Let's begin with the starting design, a helical minibinder of 100 residues, and its target, the protein with UniProt accession Q9ZU90.

Here is the starting design: TDQERINDYMQEANELQDEGNYELAVLMFFLAIFISREHNDKTMVAQIYNRLATLMSQMGNHELAIWWYRFALDVATELGDQETIQDVRDELERIKSQHE

And here is the target: MKTELEEEEEEEWRSVHEVLLIVLPYLHSLFELLSMIRVSRSLRDAIRDETALWTKLVIEPPLSSRLTDDILSEFSSKSAGKLKTLILRQCLMVTNKGLRRVVDANPLITKIIVPGCSGLTPEGIMECVESLSKNNHKLETLHINGVNGFTKQHLSALYTYLSSEGTIDLEVCPKCDEVRMIPSCSRESCNQKQRKCRGCWLCIPRCAECAVCLVGSDTESQEAACGNDDVLCLECWLVLPKCRFCNKPYCTNHSSRRHEIAITDAASRPSFECEACYYRAGTNPYEVDYQI

The predicted pose of the binder on its target:
Amino acid sequence: MKTELEEEEEEEWRSVHEVLLIVLPYLHSLFELLSMIRVSRSLRDAIRDETALWTKLVIEPPLSSRLTDDILSEFSSKSAGKLKTLILRQCLMVTNKGLRRVVDANPLITKIIVPGCSGLTPEGIMECVESLSKNNHKLETLHINGVNGFTKQHLSALYTYLSSEGTIDLEVCPKCDEVRMIPSCSRESCNQKQRKCRGCWLCIPRCAECAVCLVGSDTESQEAACGNDDVLCLECWLVLPKCRFCNKPYCTNHSSRRHEIAITDAASRPSFECEACYYRAGTNPYEVDYQI
Amino acid sequence: TDQERINDYMQEANELQDEGNYELAVLMFFLAIFISREHNDKTMVAQIYNRLATLMSQMGNHELAIWWYRFALDVATELGDQETIQDVRDELERIKSQHE
Repeated sequence: MKTELEEEEEEEWRSVHEVLLIVLPYLHSLFELLSMIRVSRSLRDAIRDETALWTKLVIEPPLSSRLTDDILSEFSSKSAGKLKTLILRQCLMVTNKGLRRVVDANPLITKIIVPGCSGLTPEGIMECVESLSKNNHKLETLHINGVNGFTKQHLSALYTYLSSEGTIDLEVCPKCDEVRMIPSCSRESCNQKQRKCRGCWLCIPRCAECAVCLVGSDTESQEAACGNDDVLCLECWLVLPKCRFCNKPYCTNHSSRRHEIAITDAASRPSFECEACYYRAGTNPYEVDYQI
Repeated sequence: TDQERINDYMQEANELQDEGNYELAVLMFFLAIFISREHNDKTMVAQIYNRLATLMSQMGNHELAIWWYRFALDVATELGDQETIQDVRDELERIKSQHE
């Protein structure tokens, strides 16, 4: 028979469900959830049965590249209509129809965060937001950067559906008068209102990694491997890992595009090949005998 | 302090992993990683990613292990942490040899 002290110690450290409840508020992404599900049937069953877990759905790389409208509907159905926060990062296969299904099934959504979901359109976003408003419901957060084609009229209409303190991550760029995301600049001189670097990514050259502006006589830009003429400040360029062939780095957001070079002996340093160099070679120049 | 909490969670997770209590070990690693992320402690984040990958590999889930190792490698490379980079490469090679 165990003593009361031994029983208290076992209860403190051995209740998987109690620890899971402590962990739940801090889960960041679906990938973390899927990892826990694959540990044991007990953990899978506890996660499946915990409805509070499913009020927030976060899908981001690497899983975002596999997310279709049907898969999105399957995962969102686990909330049983109680979903409040939907975060889809770079979910290129999600369409207006898929987003609309989730919104229609989840009238309590207050946060829609869909950066880089290029399969969505302004009209699709408007329909989703209008659908939510029909239930006397006010959206608190709408992050739609990466959805092309928003106009001032769209932006004005969207604000009528938000709560009084609601936010949209787009605004009218003071330089080009287009609806764009306007990044914050962390340079001290810009924070003190002594620089006029307020503008979108197209109007103000910025570091793709840290978003500091690259205007002014003392700033130099460095070419990134990311494409689309992305540039980096010298500080970020110096610390970011470089392609073995062209010596250009990916920014952190594009680091998944690295082609890892096979490690065939323990003395080899880790390195990668960027997409441009990988496809330009025609053959893998690092392919050697894989036998050790 | 939060640093002491991280260290305690990591020590407990390692002990639970050695005992084969993978359920609690994973949860302790996640507790450590959430605090580490809030403090922007990228060195600790890379270490925890590496430990999660090792745990997934021990359980035979090599797909998830490779993804956690890739996350660890990304952070360690950003930091220039050659020791962690080498540890991750060693573990990836071990997975290849066991899978073949």

How did one sit on the other? We could not say, because the prediction gave the binder no reliable position. Keep in mind that every structure here, and the effect of every mutation, was computed rather than measured. Each mutant was built on the best design so far and compared with it.

## Mutant 1: L24I/D74W

When we introduced L24I/D74W, what we saw was about the same predicted binding. One mutation rearranged a hydrophobic side chain on the binder's second helix, and the other replaced an acid with a large aromatic ring on the fourth. The binder still had no settled position, leaving no contacts to interpret, and the starting design stayed.

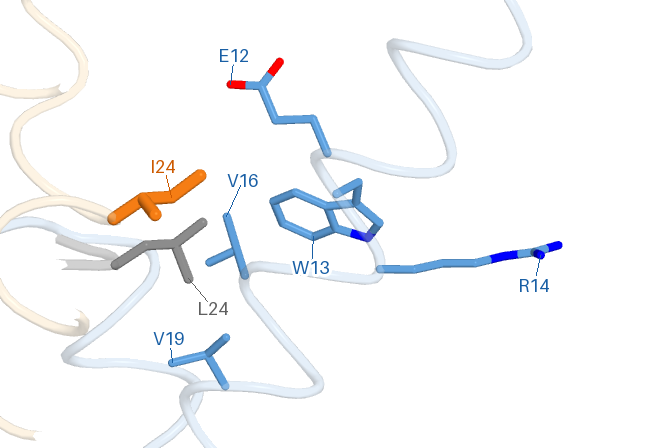
L24I near target Trp13, Val16 and Val19, with the old side chain in gray, the new one in orange and target residues in blue. Here and below, any dashes link polar atoms that lie close in one sampled model; the text follows the consensus of the predictions, so the two can differ.

## Mutant 2: V26L/M56F

V26L/M56F improved predicted binding, and both mutations were carried forward. Now we had an interface to look at. Leu26, on the binder's second helix, rested against target Met36 and Val39, while Phe56, on its third, met target Ser35 and Val39. These bulkier side chains plausibly covered a largely nonpolar patch on one target helix, though their contributions could not be separated.

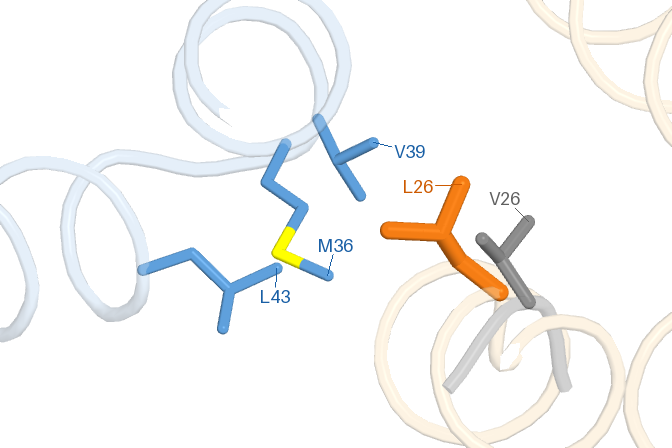
V26L beside target Met36, Val39 and Leu43.

## Mutant 3: L26V/R70L

Following L26V/R70L, the modeled complex was more stable, and this became the best design so far. The binder's restored Val26 still touched target Val39, although neither it nor its neighbor Leu27 now reached target Met36. On the fourth helix, binder Leu70 met target Tyr290, where arginine had found no regular partner. That packing may have helped, and evidently the interface did not require leucine at binder position 26.

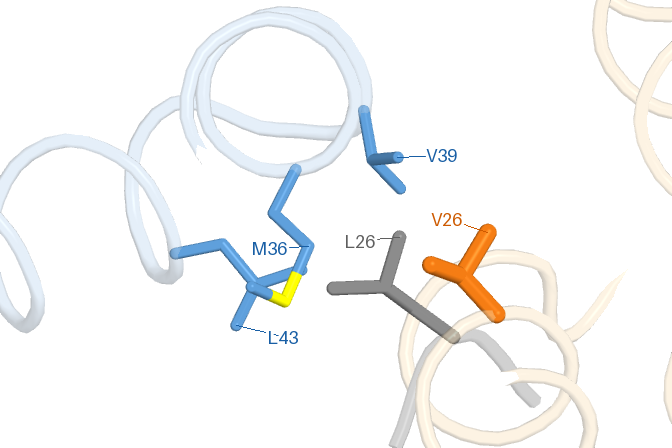
L26V with target Met36, Val39 and Leu43.

## Mutant 4: L27V/R89K

When L27V/R89K was modeled, the complex was greatly destabilized, and the mutant was dropped. Binder Leu27 had nestled among target Val16, Val19, Leu20 and Val23, and binder Arg89, on the fifth helix, had lain against target Glu260. Afterward the binder could no longer be placed reliably. Valine is shorter than leucine and less comfortable in a helix, so it may have underfilled that hydrophobic patch, but R89K could share the blame.

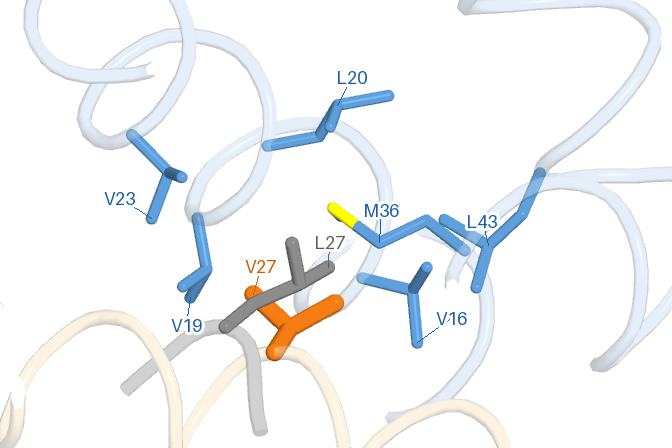
L27V among target Val16, Val19, Leu20 and Val23.

## Mutant 5: W68S/E93W

The W68S/E93W mutant was predicted to associate about as readily as the best design so far, and was not kept. Binder Trp68, on the fourth helix, had covered target Phe31 and hydrogen-bonded to target Ser35; serine only grazed Phe31. Binder Glu93 had brushed target Tyr286, while tryptophan there found no lasting partner. Contacts along the binder's second helix also rearranged, perhaps offsetting the lost ring.

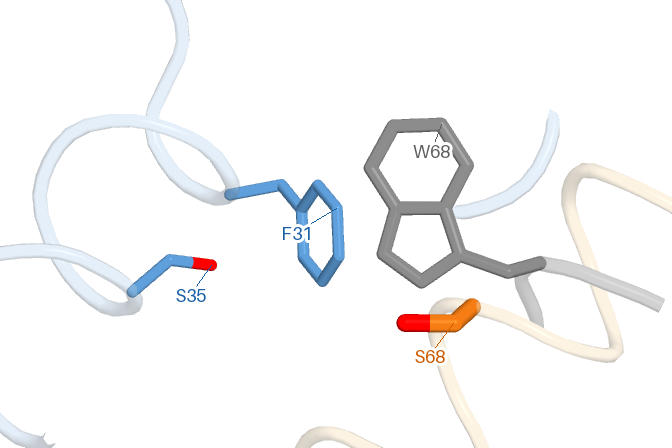
W68S next to target Phe31 and Ser35.

## Mutant 6: E38Y/L70R

E38Y/L70R was expected to leave the binder slightly better able to bind, and both mutations were kept. Binder position 38, on the second helix, made no consistent contact as glutamate or tyrosine, and restoring binder Arg70 gave up the packing against target Tyr290. So that contact was dispensable here, but the contacts did not explain the small gain.

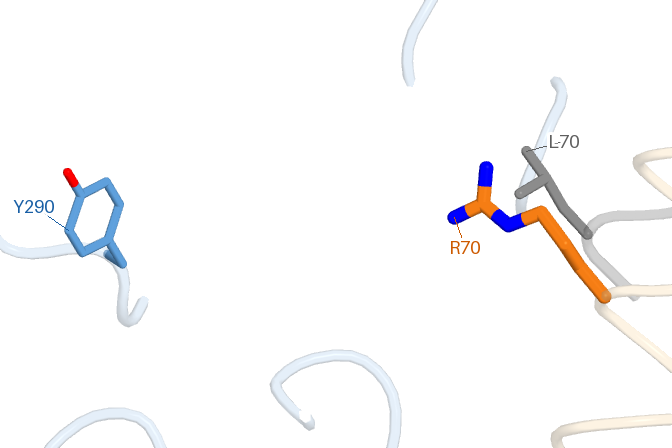
L70R with target Tyr290.

## Mutant 7: Y38E/F71Y

With Y38E/F71Y, what we saw was essentially steady predicted binding, so nothing was carried forward. Binder Phe71, on the fourth helix, had sat against target Phe31 and Pro62. Tyrosine preserved those contacts and added packing and a backbone hydrogen bond at target Pro61. Meanwhile, binder Phe34 lost touch with target Val23 and Leu27, possibly canceling any benefit. Binder residue 38 remained unengaged.

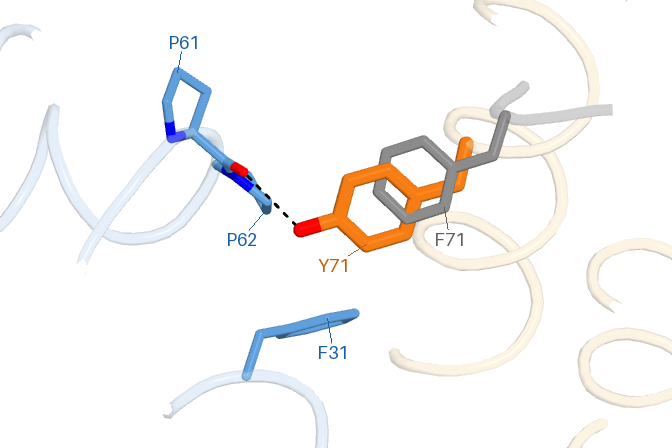
F71Y beside target Phe31, Pro61 and Pro62.

## Mutant 8: Y38E/L79Y

Y38E/L79Y had no appreciable effect on computed binding, and the best design so far stood. Neither binder position 38 nor position 79, on the fourth helix, held a consistent target contact before or after. Presumably a change of charge or ring mattered little with no partner across from it.

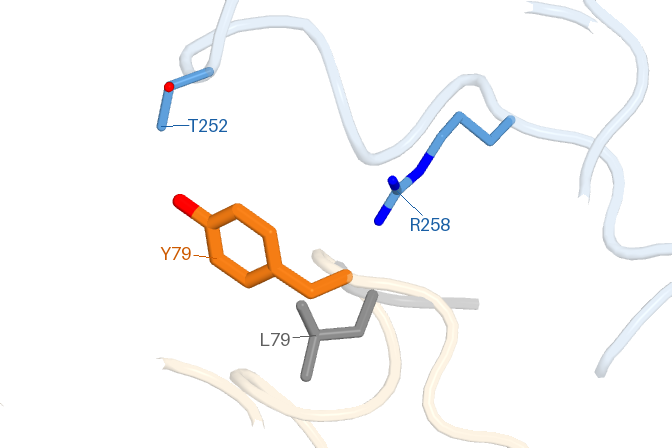
L79Y near target Thr252 and Arg258, with the old binder laid onto the new pose.

## Mutant 9: F30K/F34W

Following F30K/F34W, the predicted complex was far less stable, and the pair was rejected. On the second helix, binder Phe30 had leaned on target Glu32 and Met36, and binder Phe34 on target Val23, Tyr26 and Leu27. The mutant had no dependable placement at all. Lysine may have brought charge into a mostly oily seam, or tryptophan may have been too bulky; we could not tell which.

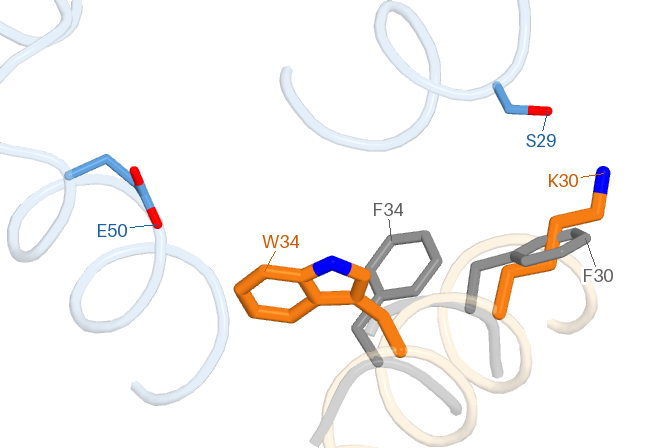
F30K/F34W with target Ser29 and Glu50, the old binder overlaid on the new pose.

## Mutant 10: R37N

When R37N was modeled, the complex was strongly destabilized, so arginine stayed. From the second helix, binder Arg37 had touched target His28 and formed a salt bridge with target Glu32. The shorter, neutral asparagine did neither. The binder shifted, and its Leu27, Phe34 and Leu64 lost hydrophobic contacts, while its Glu12 came close to the like charge of target Glu11. Since this mutation came alone, we can infer that the long, positive side chain helped hold the interface in register.

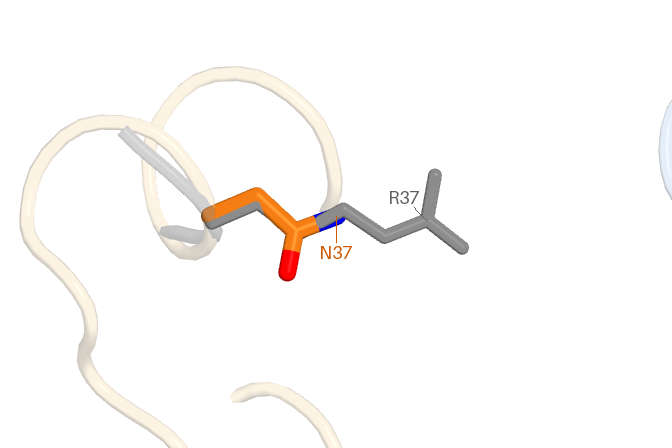
R37N with the old binder laid onto the new pose and no target residue near enough to draw.

## Mutant 11: Y38E/Q82F

The Y38E/Q82F mutant was predicted to associate more readily, and it became the best design so far. On the fifth helix, binder Gln82 had only skimmed Pro270 in a target loop, whereas phenylalanine settled against it. Aromatic faces pack well on proline rings. With binder residue 38 still out of contact, Q82F seemed the likelier contributor, although it was not tested alone.

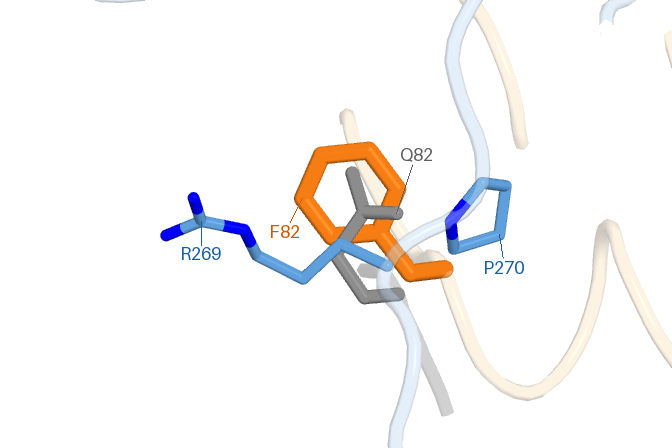
Q82F beside target Arg269 and Pro270.

## Mutant 12: D74Y/F82Q

D74Y/F82Q was expected to leave the binder less able to bind, and was set aside. Binder Tyr74 reached target Pro61 and Pro62, where aspartate had been unengaged, and binder Gln82 still met target Pro270. But the binder moved, bringing its Trp67 onto target Leu63 and Arg66, and its Arg70 near that same positive arginine. Repulsion, loss of the phenylalanine ring, or both may have outweighed the added packing.

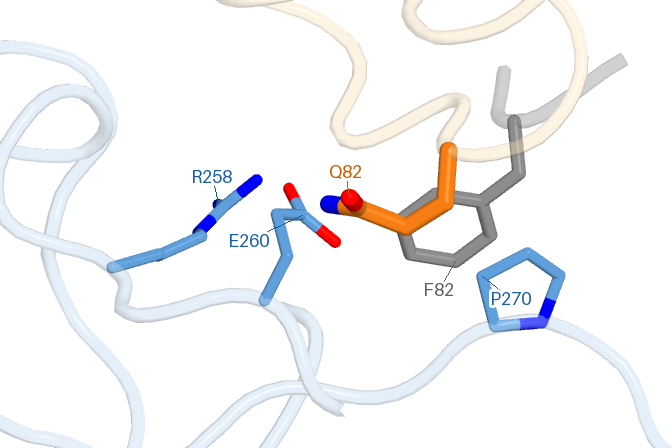
F82Q with target Arg258, Glu260 and Pro270, the old binder superimposed on the new pose.

## Mutant 13: N14K

When we introduced N14K, predicted binding held about steady, and the mutation was not retained. Neither asparagine nor lysine engaged the target from this spot on the binder's first helix. Nearby, binder Glu12 gained a salt bridge to target Arg14 but also approached the negative target Glu10, and binder Glu15 met target Lys2. Together these brought no evident advantage.

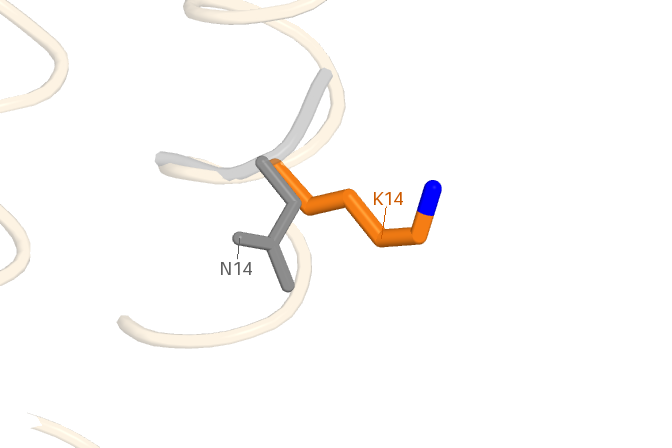
N14K, with no target residue close enough to show.

## Mutant 14: M59L/N61E

M59L/N61E slightly improved predicted binding, and both were carried forward. On the third helix, binder Leu59 rested on target Val39 just as methionine had. In the following loop, binder Asn61 had scarcely reached target Arg38, but glutamate lay against it and formed a salt bridge. That charge pairing offered the more obvious explanation, though leucine may have contributed.

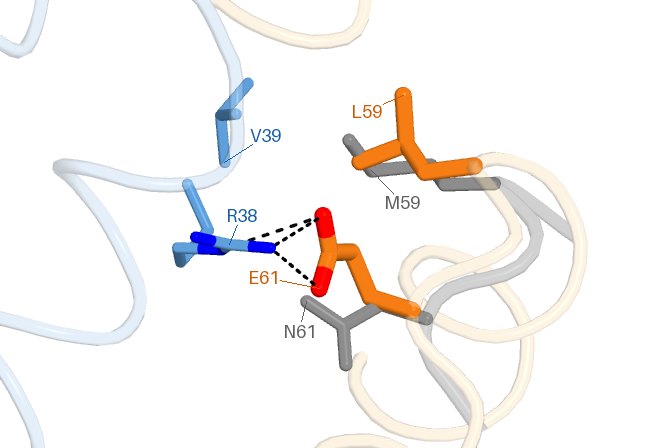
M59L/N61E alongside target Arg38 and Val39.

## Mutant 15: F71L

Following F71L, the modeled complex was about equally stable, and phenylalanine stayed. Binder Leu71 held on to target Phe31 but let go of target Pro62. Elsewhere, the binder's first helix picked up contacts near the target's amino terminus, and binder Leu24 lost target Val16. Apparently binder position 71 could manage without an aromatic ring.

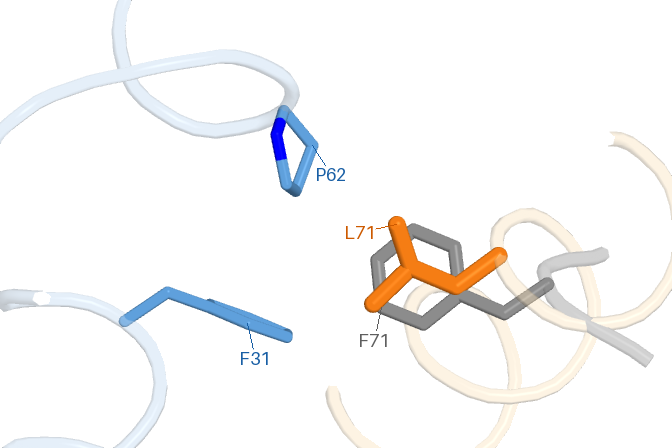
F71L near target Phe31 and Pro62.

## Mutant 16: L59M/E61N/F82Q

When L59M/E61N/F82Q was modeled, the complex was severely destabilized, and these reversions were discarded. Binder Met59 still touched target Val39, but binder Asn61 lost the salt bridge to target Arg38. Binder Phe82 had lain against target Ile263, Arg269 and Pro270; glutamine instead met target Ala262 and hydrogen-bonded to the backbone of target Ile261. That bond seemingly could not make up for losing the charge pair and the aromatic packing together.

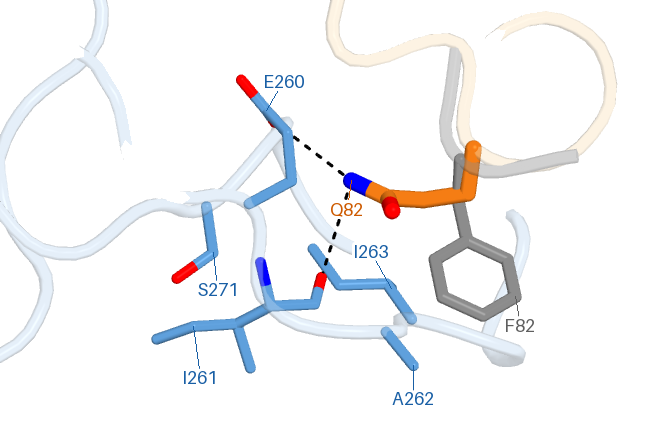
F82Q near target Ile261, Ala262 and Ile263, with the old binder laid onto the new pose.

## Mutant 17: L64F

The L64F mutant was predicted to associate slightly more readily than the best design so far, and was kept. On the fourth helix, binder Leu64 had contacted target Phe31, Ser35 and Arg38. Phenylalanine retained these and extended to target Leu34, while binder Leu27 gained target Leu43. The larger ring probably filled the available space a little better.

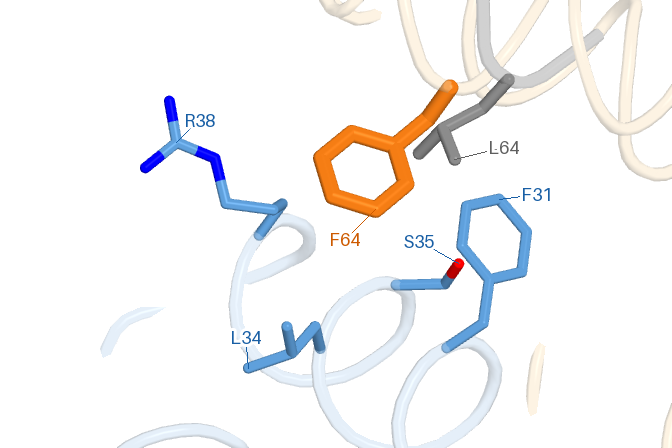
L64F among target Phe31, Leu34, Ser35 and Arg38.

## What the predictions favored

That last mutant was the best overall. It differed from the start by M56F/M59L/N61E/L64F/Q82F and was predicted to bind far better, with a confidently modeled interface.

Here is its sequence: TDQERINDYMQEANELQDEGNYELAVLMFFLAIFISREHNDKTMVAQIYNRLATLFSQLGEHEFAIWWYRFALDVATELGDFETIQDVRDELERIKSQHE

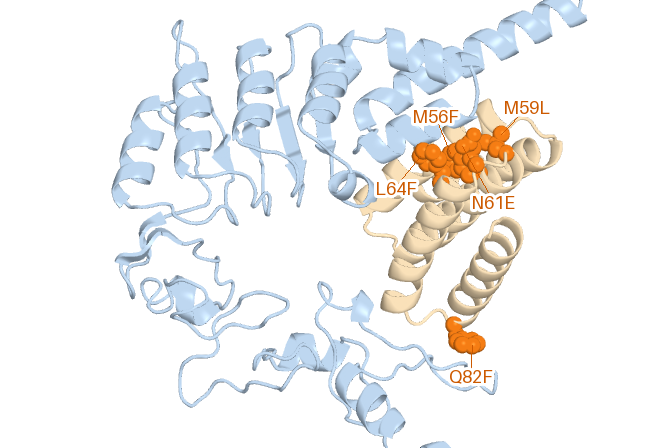
The whole final complex, with the target in pale blue, the binder in pale orange and side chains that differ from the start as orange spheres.

So what did this target want? The predictions favored a hydrophobic face on the binder's second helix, where Leu24, Leu27, Phe30, Leu31 and Phe34 covered a target surface including Val16, Val19, Val23, Tyr26 and Met36. Alongside it, binder Phe56 and Leu59 covered target Val39, and binder Phe64, Trp67, Trp68 and Phe71 gathered around target Phe31. Phenylalanine had a slight edge over leucine at binder position 64, while positions 68 and 71 tolerated the substitutions tried. Farther out, the favored designs set an aromatic ring, binder Phe82, on target Pro270.

Around that core, the predictions favored complementary charges. The clearest case was binder Arg37 facing target Glu32, with less direct support for binder Glu61 facing target Arg38. The final model also paired binder Glu63 with target Arg66 and binder Arg89 with target Glu260, and hydrogen-bonded binder Glu23 to target Ser40 and Ser42, though none of these was tested alone.

As for what to avoid, the predictions argued most directly against a short, neutral residue at binder position 37. From mutations made in combination, they also cautioned against shrinking binder Leu27, putting charge at its position 30 with extra bulk at 34, or giving up its Glu61 and Phe82. An added contact did not by itself promise better predicted binding; the favored designs kept the hydrophobic face filled and the charges around it paired.